Client: The target is a lipocalin-like domain-containing protein from Spirosomataceae: MNTFLRASLLLLVCFSCKEETPAPTKTELLTGRPWKWVGGAVTPAFDVFSNGNLSNGEYWSQAPKCWQDDIRVFTTAGKFTHEEGATKCNVADPQIYAQGTWQFDASEKVVKINDSALGEQMWEIQELTATTLKVVEVYQEKGKTYTFNYSFTR

The starting minibinder is: MPMVQKELLRIPGYKEAFELKDEFEKDPKAFAKKIAGNKEDLELIKKLLKPFYQELMKEIEKLQ

Predicted starting complex, target first:
Amino acid sequence: MNTFLRASLLLLVCFSCKEETPAPTKTELLTGRPWKWVGGAVTPAFDVFSNGNLSNGEYWSQAPKCWQDDIRVFTTAGKFTHEEGATKCNVADPQIYAQGTWQFDASEKVVKINDSALGEQMWEIQELTATTLKVVEVYQEKGKTYTFNYSFTR
Amino acid sequence: MPMVQKELLRIPGYKEAFELKDEFEKDPKAFAKKIAGNKEDLELIKKLLKPFYQELMKEIEKLQ
Repeated sequence: MNTFLRASLLLLVCFSCKEETPAPTKTELLTGRPWKWVGGAVTPAFDVFSNGNLSNGEYWSQAPKCWQDDIRVFTTAGKFTHEEGATKCNVADPQIYAQGTWQFDASEKVVKINDSALGEQMWEIQELTATTLKVVEVYQEKGKTYTFNYSFTR
Repeated sequence: MPMVQKELLRIPGYKEAFELKDEFEKDPKAFAKKIAGNKEDLELIKKLLKPFYQELMKEIEKLQ
């Protein structure tokens, strides 16, 4: 008698597990709503602004304000846009600053972007949630390797 | 150049200053001879790209 009751409880638990919503894919997390650039850092020390002042760690406190209201959009069709917001760095620039394509690498660890203004960009994903995108760009110059961190929010 | 430096090209003056830097890198001595008397370009380079300015002034000093 108790064996049938325990089997029935196990079936109820299995039905409850099947009702859970699947976790979003990386494509679902990356695409749709626009991303805003909110942070940047570099290690080791690098002259980010080419002015002789080395940044070692975050450099965002020195970033021009006209970078902060831009939006970057990724679509499920593989399109990428970078649009000006309320402020332009140069008033002569178009409202849609750059357009192009994006794709993941095979492991979905890297976002490859190719756009009309900046060309090829290779972003290694460090964090991707519904509201946060943190990426790394590895840059080599004069035999040294620098890690650039970029943080975006939505 | 890293993405953050490519974003500098959007700021007025930086695009022109980096174009001058590219010319310098192709032929430093010829560029130094050409630019030495151009006060406006030298001030732009000094203001925005100080390490480039310092390298350029070393080449200009060699002209004596």

Consultant: All structures and outcomes here are computed predictions, not measurements.

Client: The first step is F18->L, in the binder's second helix, where the phenylalanine only grazes the target's S50. What happens?

Consultant: The modelled interaction gets weaker, so the starting design remains our baseline, the best design so far. Leucine grazes S50 too, and the binder's Y14 gains a hydrogen bond to the backbone of target F49. These contacts don't explain the loss.

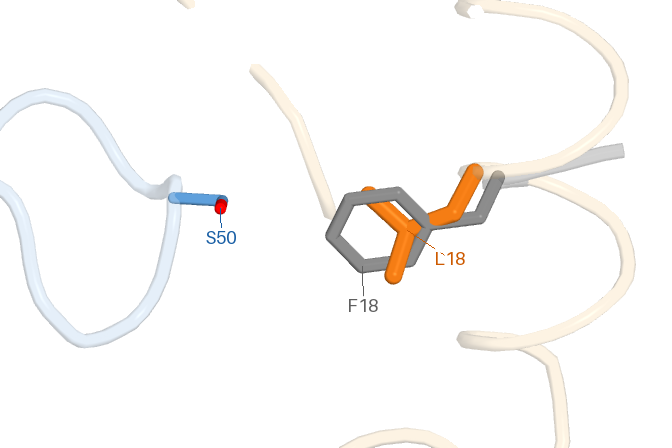
F18->L is shown with the old side chain in gray, the new one in orange and the target's S50 in blue. In every panel, a dashed line is a polar contact in that particular model; the text goes by what most predictions agree on, which may be fewer bonds.

Client: What about M3->V, in the first helix? The methionine rests against target W37, Q121, W123 and Y150, and its backbone hydrogen-bonds to E137 and Y150.

Consultant: The predicted strength is about the same, and the baseline keeps methionine. Valine touches target Q121, E137 and Y150 and retains the bond to E137, but loses both tryptophans and the bond to Y150. Reaching the tryptophans from here seems dispensable.

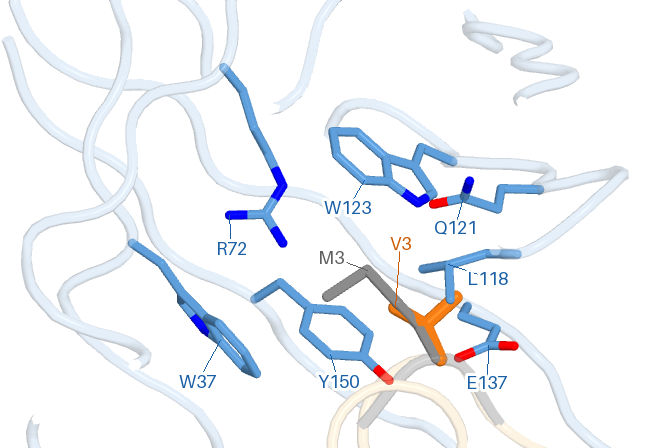
M3->V is shown among target residues including W37, Q121, W123, E137 and Y150.

Client: In the same helix, L8 lies against the target's F49 and W67. How does L8->P fare?

Consultant: The modelled interaction becomes far weaker, and leucine stays. The binder can no longer be placed reliably, so there are no new contacts to describe. Proline lacks the backbone NH that helices use for hydrogen bonding, and it probably distorts the helix that supplies most of the interface.

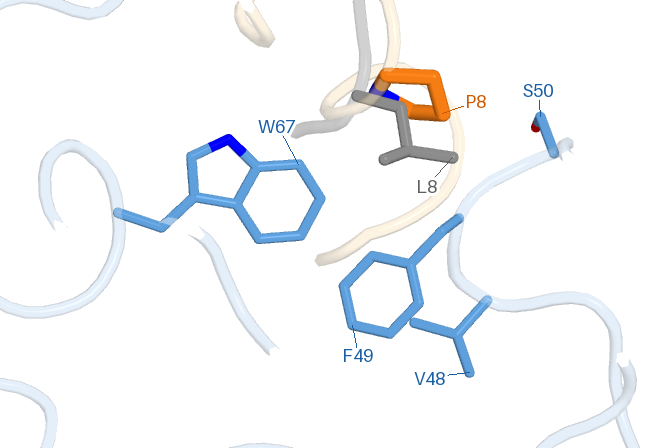
L8->P is shown with the target's V48, F49, S50 and W67.

Client: The binder's Q5, also in that helix, touches target F46 and hydrogen-bonds to S50 and the backbones of D47 and V48. What does Q5->M do?

Consultant: It makes the modelled interaction stronger, and this design becomes the baseline. Methionine keeps the F46 contact without those hydrogen bonds. Elsewhere, binder K6 gains a bond to the backbone of target E120, binder E7 meets target L118, and binder I11 meets target W67, while binder M3 leaves target Q121. A nonpolar side chain may suit F46 better, since polar groups must shed water to form bonds at an interface.

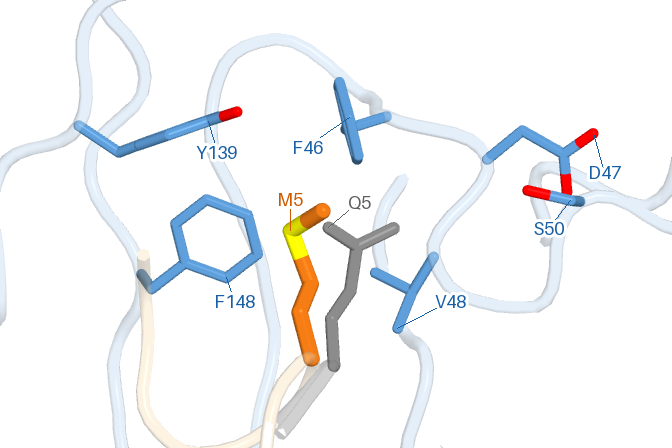
Q5->M is shown near target residues including F46, D47, V48 and S50.

Client: With M5 in place, the next replacement is I11->W, in the loop after the first helix. The isoleucine contacts target P64 and W67.

Consultant: That weakens the modelled interaction, so it isn't carried forward. Tryptophan holds on to P64 but loses W67. Its broad, rigid ring probably cannot settle where isoleucine fits.

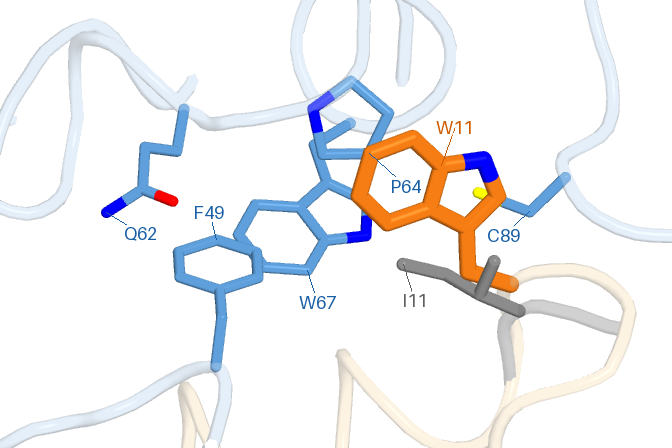
I11->W is shown with the target's F49, Q62, P64, W67 and C89.

Client: In the binder's fifth helix, P51 sits against target N51 and G52. What comes of P51->N?

Consultant: A weaker modelled interaction, so proline remains. The new asparagine hydrogen-bonds to target D47 and the backbone of G52, and its own backbone bonds to that of target S50. Binder K50 also reaches target N51. The added bonds may not repay the cost of displacing water and giving up proline's rigidity.

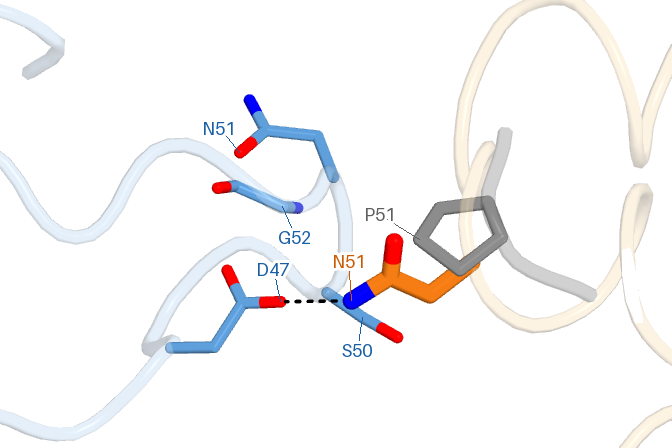
P51->N is shown beside the target's D47, S50, N51 and G52.

Client: And L49->A? That leucine is in a binder loop, leaning on target S50.

Consultant: The modelled interaction weakens, leaving the baseline as it is. Alanine hardly reaches S50, and a new salt bridge between binder E25 and target K142 does not compensate. The position may depend on leucine's particular reach and shape.

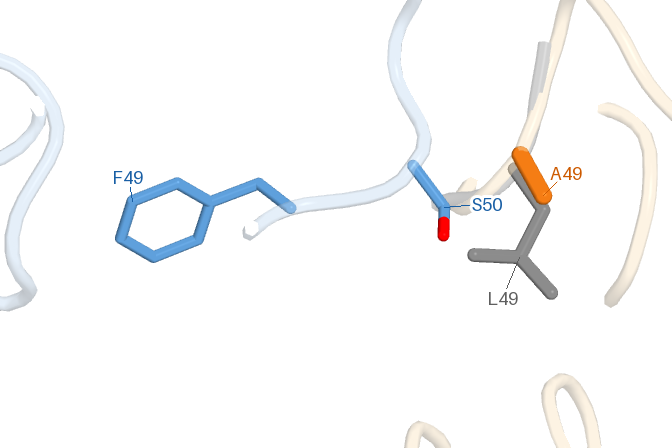
L49->A is shown with the target's F49 and S50.

Client: Back in the first helix, E7 touches target W37, W67 and L118, forms a salt bridge with R72 and lies near the like-charged D70. What follows from E7->W?

Consultant: The modelled interaction gets much weaker, and glutamate stays. Tryptophan lies against target W37, W67, R72 and Y150, and binder M5 picks up target V48. However, binder M3 and V4 both lose target W37, and V4 also loses W67. The bulky ring seems to crowd its neighbours off the aromatic surface.

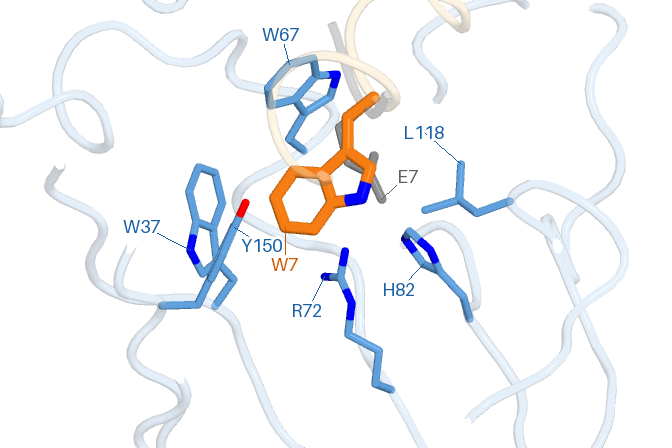
E7->W is shown among the target's W37, W67, R72, H82, L118 and Y150.

Client: L48, in the binder's fourth helix, just brushes target F49, S50 and N51. How about L48->Y?

Consultant: This step gives a weaker modelled interaction and is set aside. Tyrosine skims only F49 and S50. Binder Y14 gains packing and a hydrogen bond with target F49, and binder K50 gains a backbone bond with target S50. Meanwhile binder E7, I11 and F18 lose target L118, W67 and S50, respectively. The larger residue may shift how the whole binder sits.

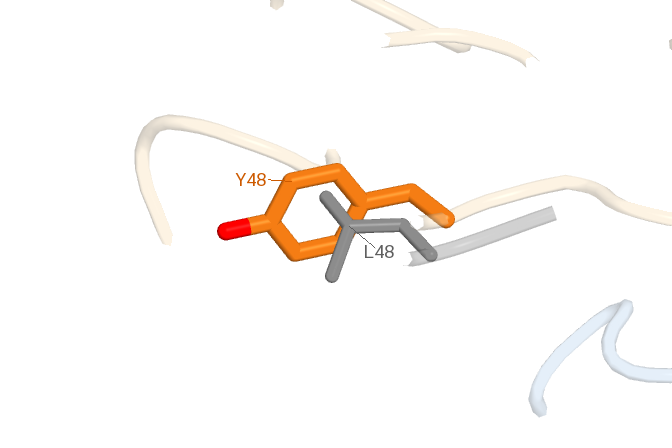
L48->Y is shown with no target residue near enough to be drawn.

Client: V4, in the first helix, is surrounded by target W37, V48, Y59, W67, F148 and Y150, and its backbone hydrogen-bonds to Y150. What is the effect of V4->S?

Consultant: The modelled interaction is far weaker, so valine is retained. No dependable bound arrangement emerges. Serine is smaller and polar, and would probably leave this largely aromatic pocket underfilled while burying a hydroxyl group.

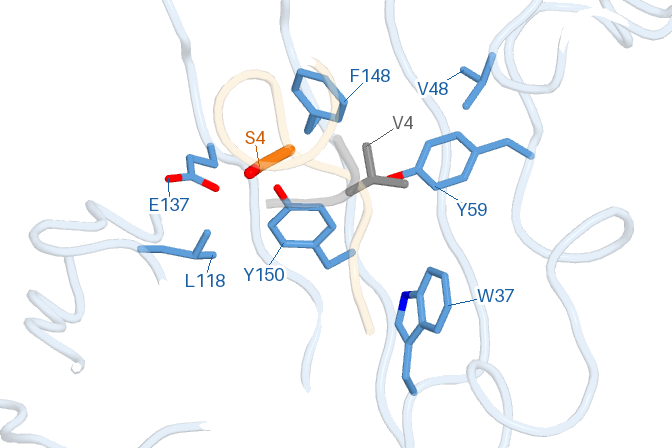
V4->S is shown among target residues including W37, V48, Y59, F148 and Y150.

Client: What about E7->P, replacing the glutamate that pairs with target R72 and touches W37, W67 and L118?

Consultant: It weakens the modelled interaction sharply and is dropped. The binder's placement is too uncertain to read contacts from. As at position 8, proline likely disrupts the first helix, so this says little about the charge itself.

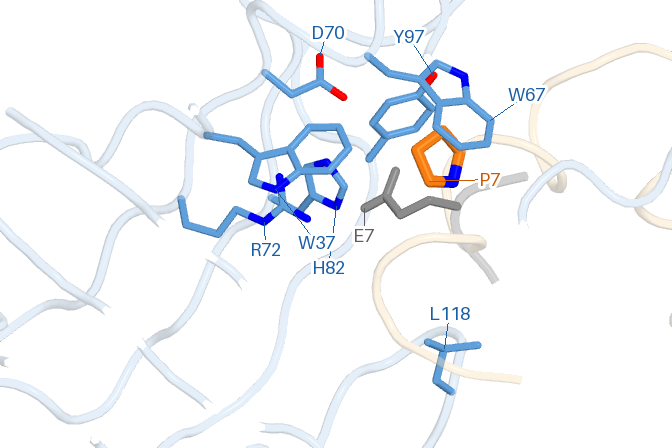
E7->P is shown with target residues including W37, W67, D70, R72 and L118.

Client: Next is L8->V. In the current baseline, this first-helix leucine contacts only target F49.

Consultant: The modelled interaction gets far stronger, and V8 joins M5 in the baseline. Valine touches both target F49 and W67. Binder M5 also gains target Y139, binder I11 gains target F49, and the backbone of binder E7 hydrogen-bonds to target W67. Valine generally favors helices less than leucine does, but its shorter nonpolar side chain may let this helix sit more snugly.

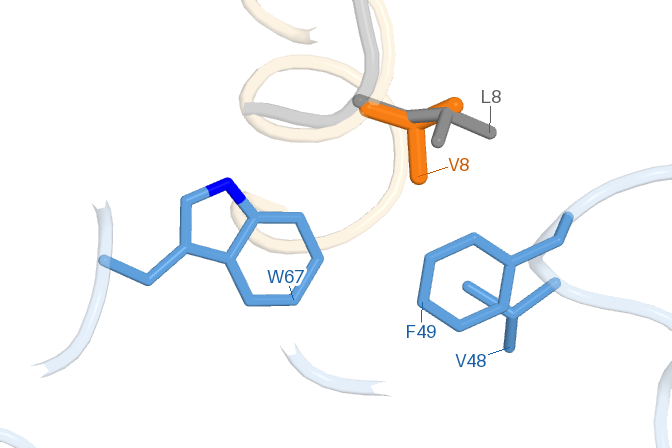
L8->V is shown beside the target's V48, F49 and W67.

Client: In that baseline, Y14 in the second helix lies against target F49 and hydrogen-bonds to its backbone. Where does Y14->D lead?

Consultant: To a much weaker modelled interaction, so tyrosine stays. Aspartate makes no consistent contact with the target, and binder I11 loses F49 too. A short, charged side chain presumably can neither cover that ring nor reach its backbone.

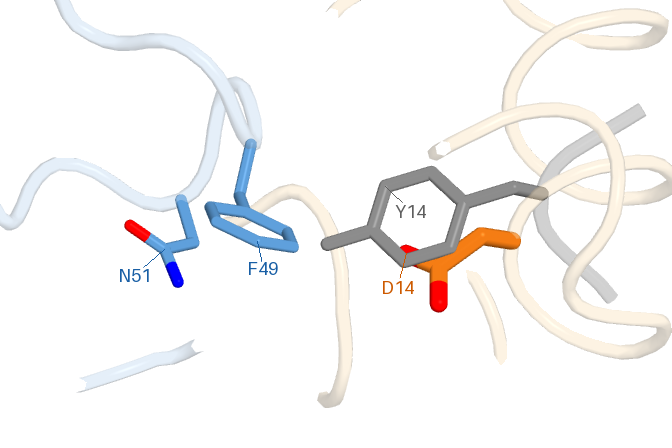
Y14->D is shown with the target's F49 and N51.

Client: K6, in the first helix, touches target L118 and hydrogen-bonds to the backbones of L118 and E120. What does K6->R do?

Consultant: The modelled interaction holds about level, and the baseline keeps lysine. Arginine still touches L118 but makes neither bond, which suggests those bonds contribute little overall.

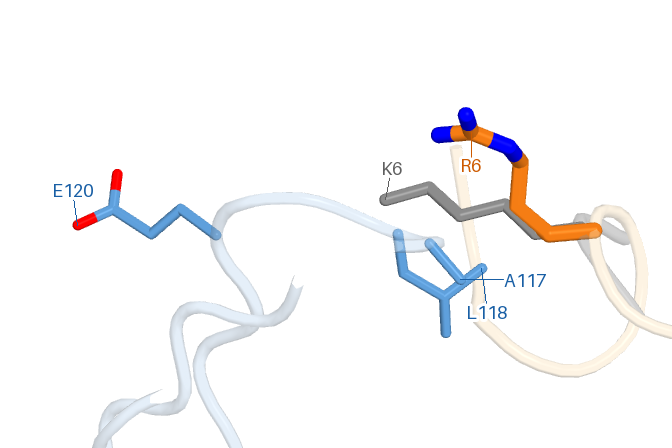
K6->R is shown near the target's A117, L118 and E120.

Client: How does V8->E turn out, with the binder's valine now resting on target F49 and W67?

Consultant: The modelled interaction weakens greatly, and valine remains. Glutamate touches F49 and hydrogen-bonds to target S50, but it loses W67, and the backbone bond from binder E7 to W67 goes too. A charge is probably poorly accommodated between these aromatic rings.

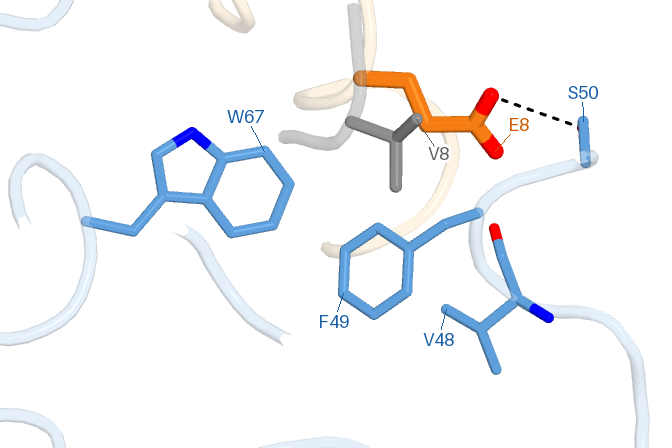
V8->E is shown with the target's V48, F49, S50 and W67.

Client: Binder E7 now contacts target W37 and W67, bonds to W67 through its backbone and forms the salt bridge with R72. What happens with E7->Q?

Consultant: There is little change in the modelled interaction, so the baseline stands. Glutamine preserves the tryptophan contacts and the backbone bond. The salt bridge disappears, binder M3 loses target W123, and binder M5 loses target Y139. The negative charge appears to be optional.

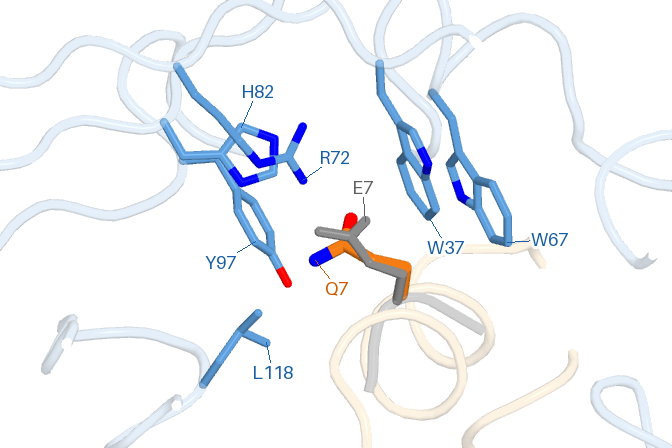
E7->Q is shown among target residues including W37, W67 and R72.

Client: And E7->N, starting from those same contacts with target W37, W67 and R72?

Consultant: The modelled interaction is again about as strong, and glutamate stays. Asparagine keeps both tryptophans and the backbone bond, without the salt bridge, while binder M5 loses target Y139. Together, the replacements here suggest that modest size and an intact helix matter more than charge.

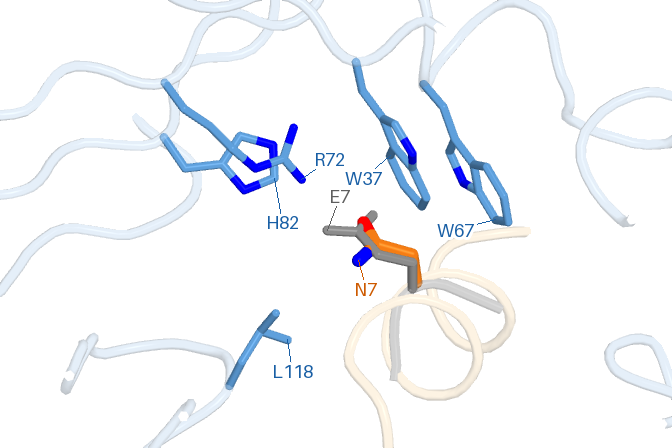
E7->N is shown with the target's W37, W67, R72, H82 and L118.

Client: What about L49->I, at the binder's loop leucine that leans on target S50?

Consultant: The modelled interaction comes out weaker, so leucine is kept. Isoleucine leans on S50 as well, and the contacts offer no explanation. Given the alanine result, leucine's shape may matter more than nonpolar character alone.

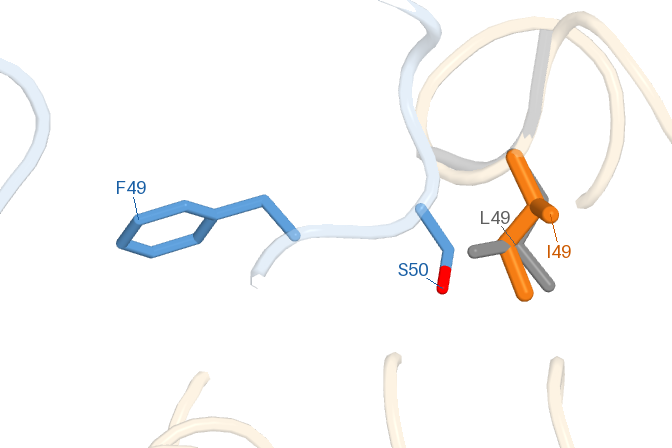
L49->I is shown beside the target's F49 and S50.

Client: P2, just before the binder's first helix, rests on target Y139 and F148. How does P2->V compare?

Consultant: It leaves the modelled interaction essentially unchanged and isn't adopted. Valine keeps both contacts and adds target E137, while binder M5 gains target F148. Either compact nonpolar residue seems to serve.

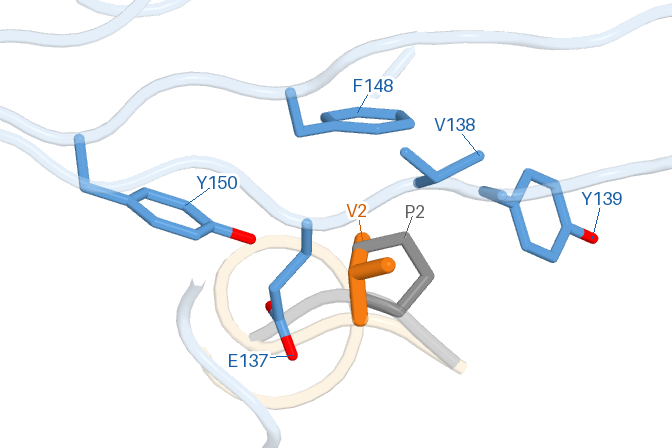
P2->V is shown with the target's E137, V138, Y139, F148 and Y150.

Client: Which design is best overall?

Consultant: The one carrying Q5->M and L8->V. Its modelled interaction is far stronger than that of the starting design, and its interface is predicted with confidence. Its sequence is: MPMVMKEVLRIPGYKEAFELKDEFEKDPKAFAKKIAGNKEDLELIKKLLKPFYQELMKEIEKLQ

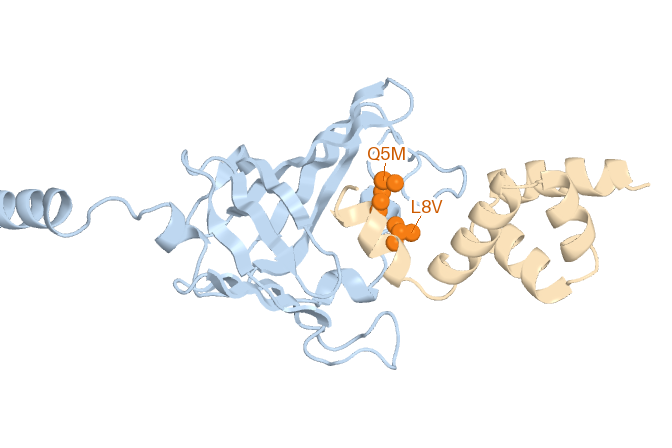
The whole final complex is shown with the target in pale blue, the binder in pale orange and the side chains from Q5->M and L8->V as orange spheres.

Client: So what does this target want from a binder?

Consultant: The predictions favor an unbroken first helix laying nonpolar side chains against the target's aromatic residues. That means valine at binder position 4, in the pocket that includes target W37, W67 and Y150, methionine at 5 against target F46 and Y139, and valine at 8 against target F49 and W67. Position 7 accepts glutamate, glutamine or asparagine, while 2 and 3 tolerate valine and 6 tolerates arginine. Binder R10 forms salt bridges with target D70 and E84, though no step tests its importance.

Beyond that helix, the predictions favor keeping the binder's I11 and especially Y14 on target F49, and the binder's F18, L48, L49 and P51 near the target loop from F49 to G52. They disfavor proline at binder positions 7 or 8, tryptophan at 7 or 11, serine at 4, and a negative charge at 8 or 14. Close fit appears to count for more here than extra bulk or extra hydrogen bonds.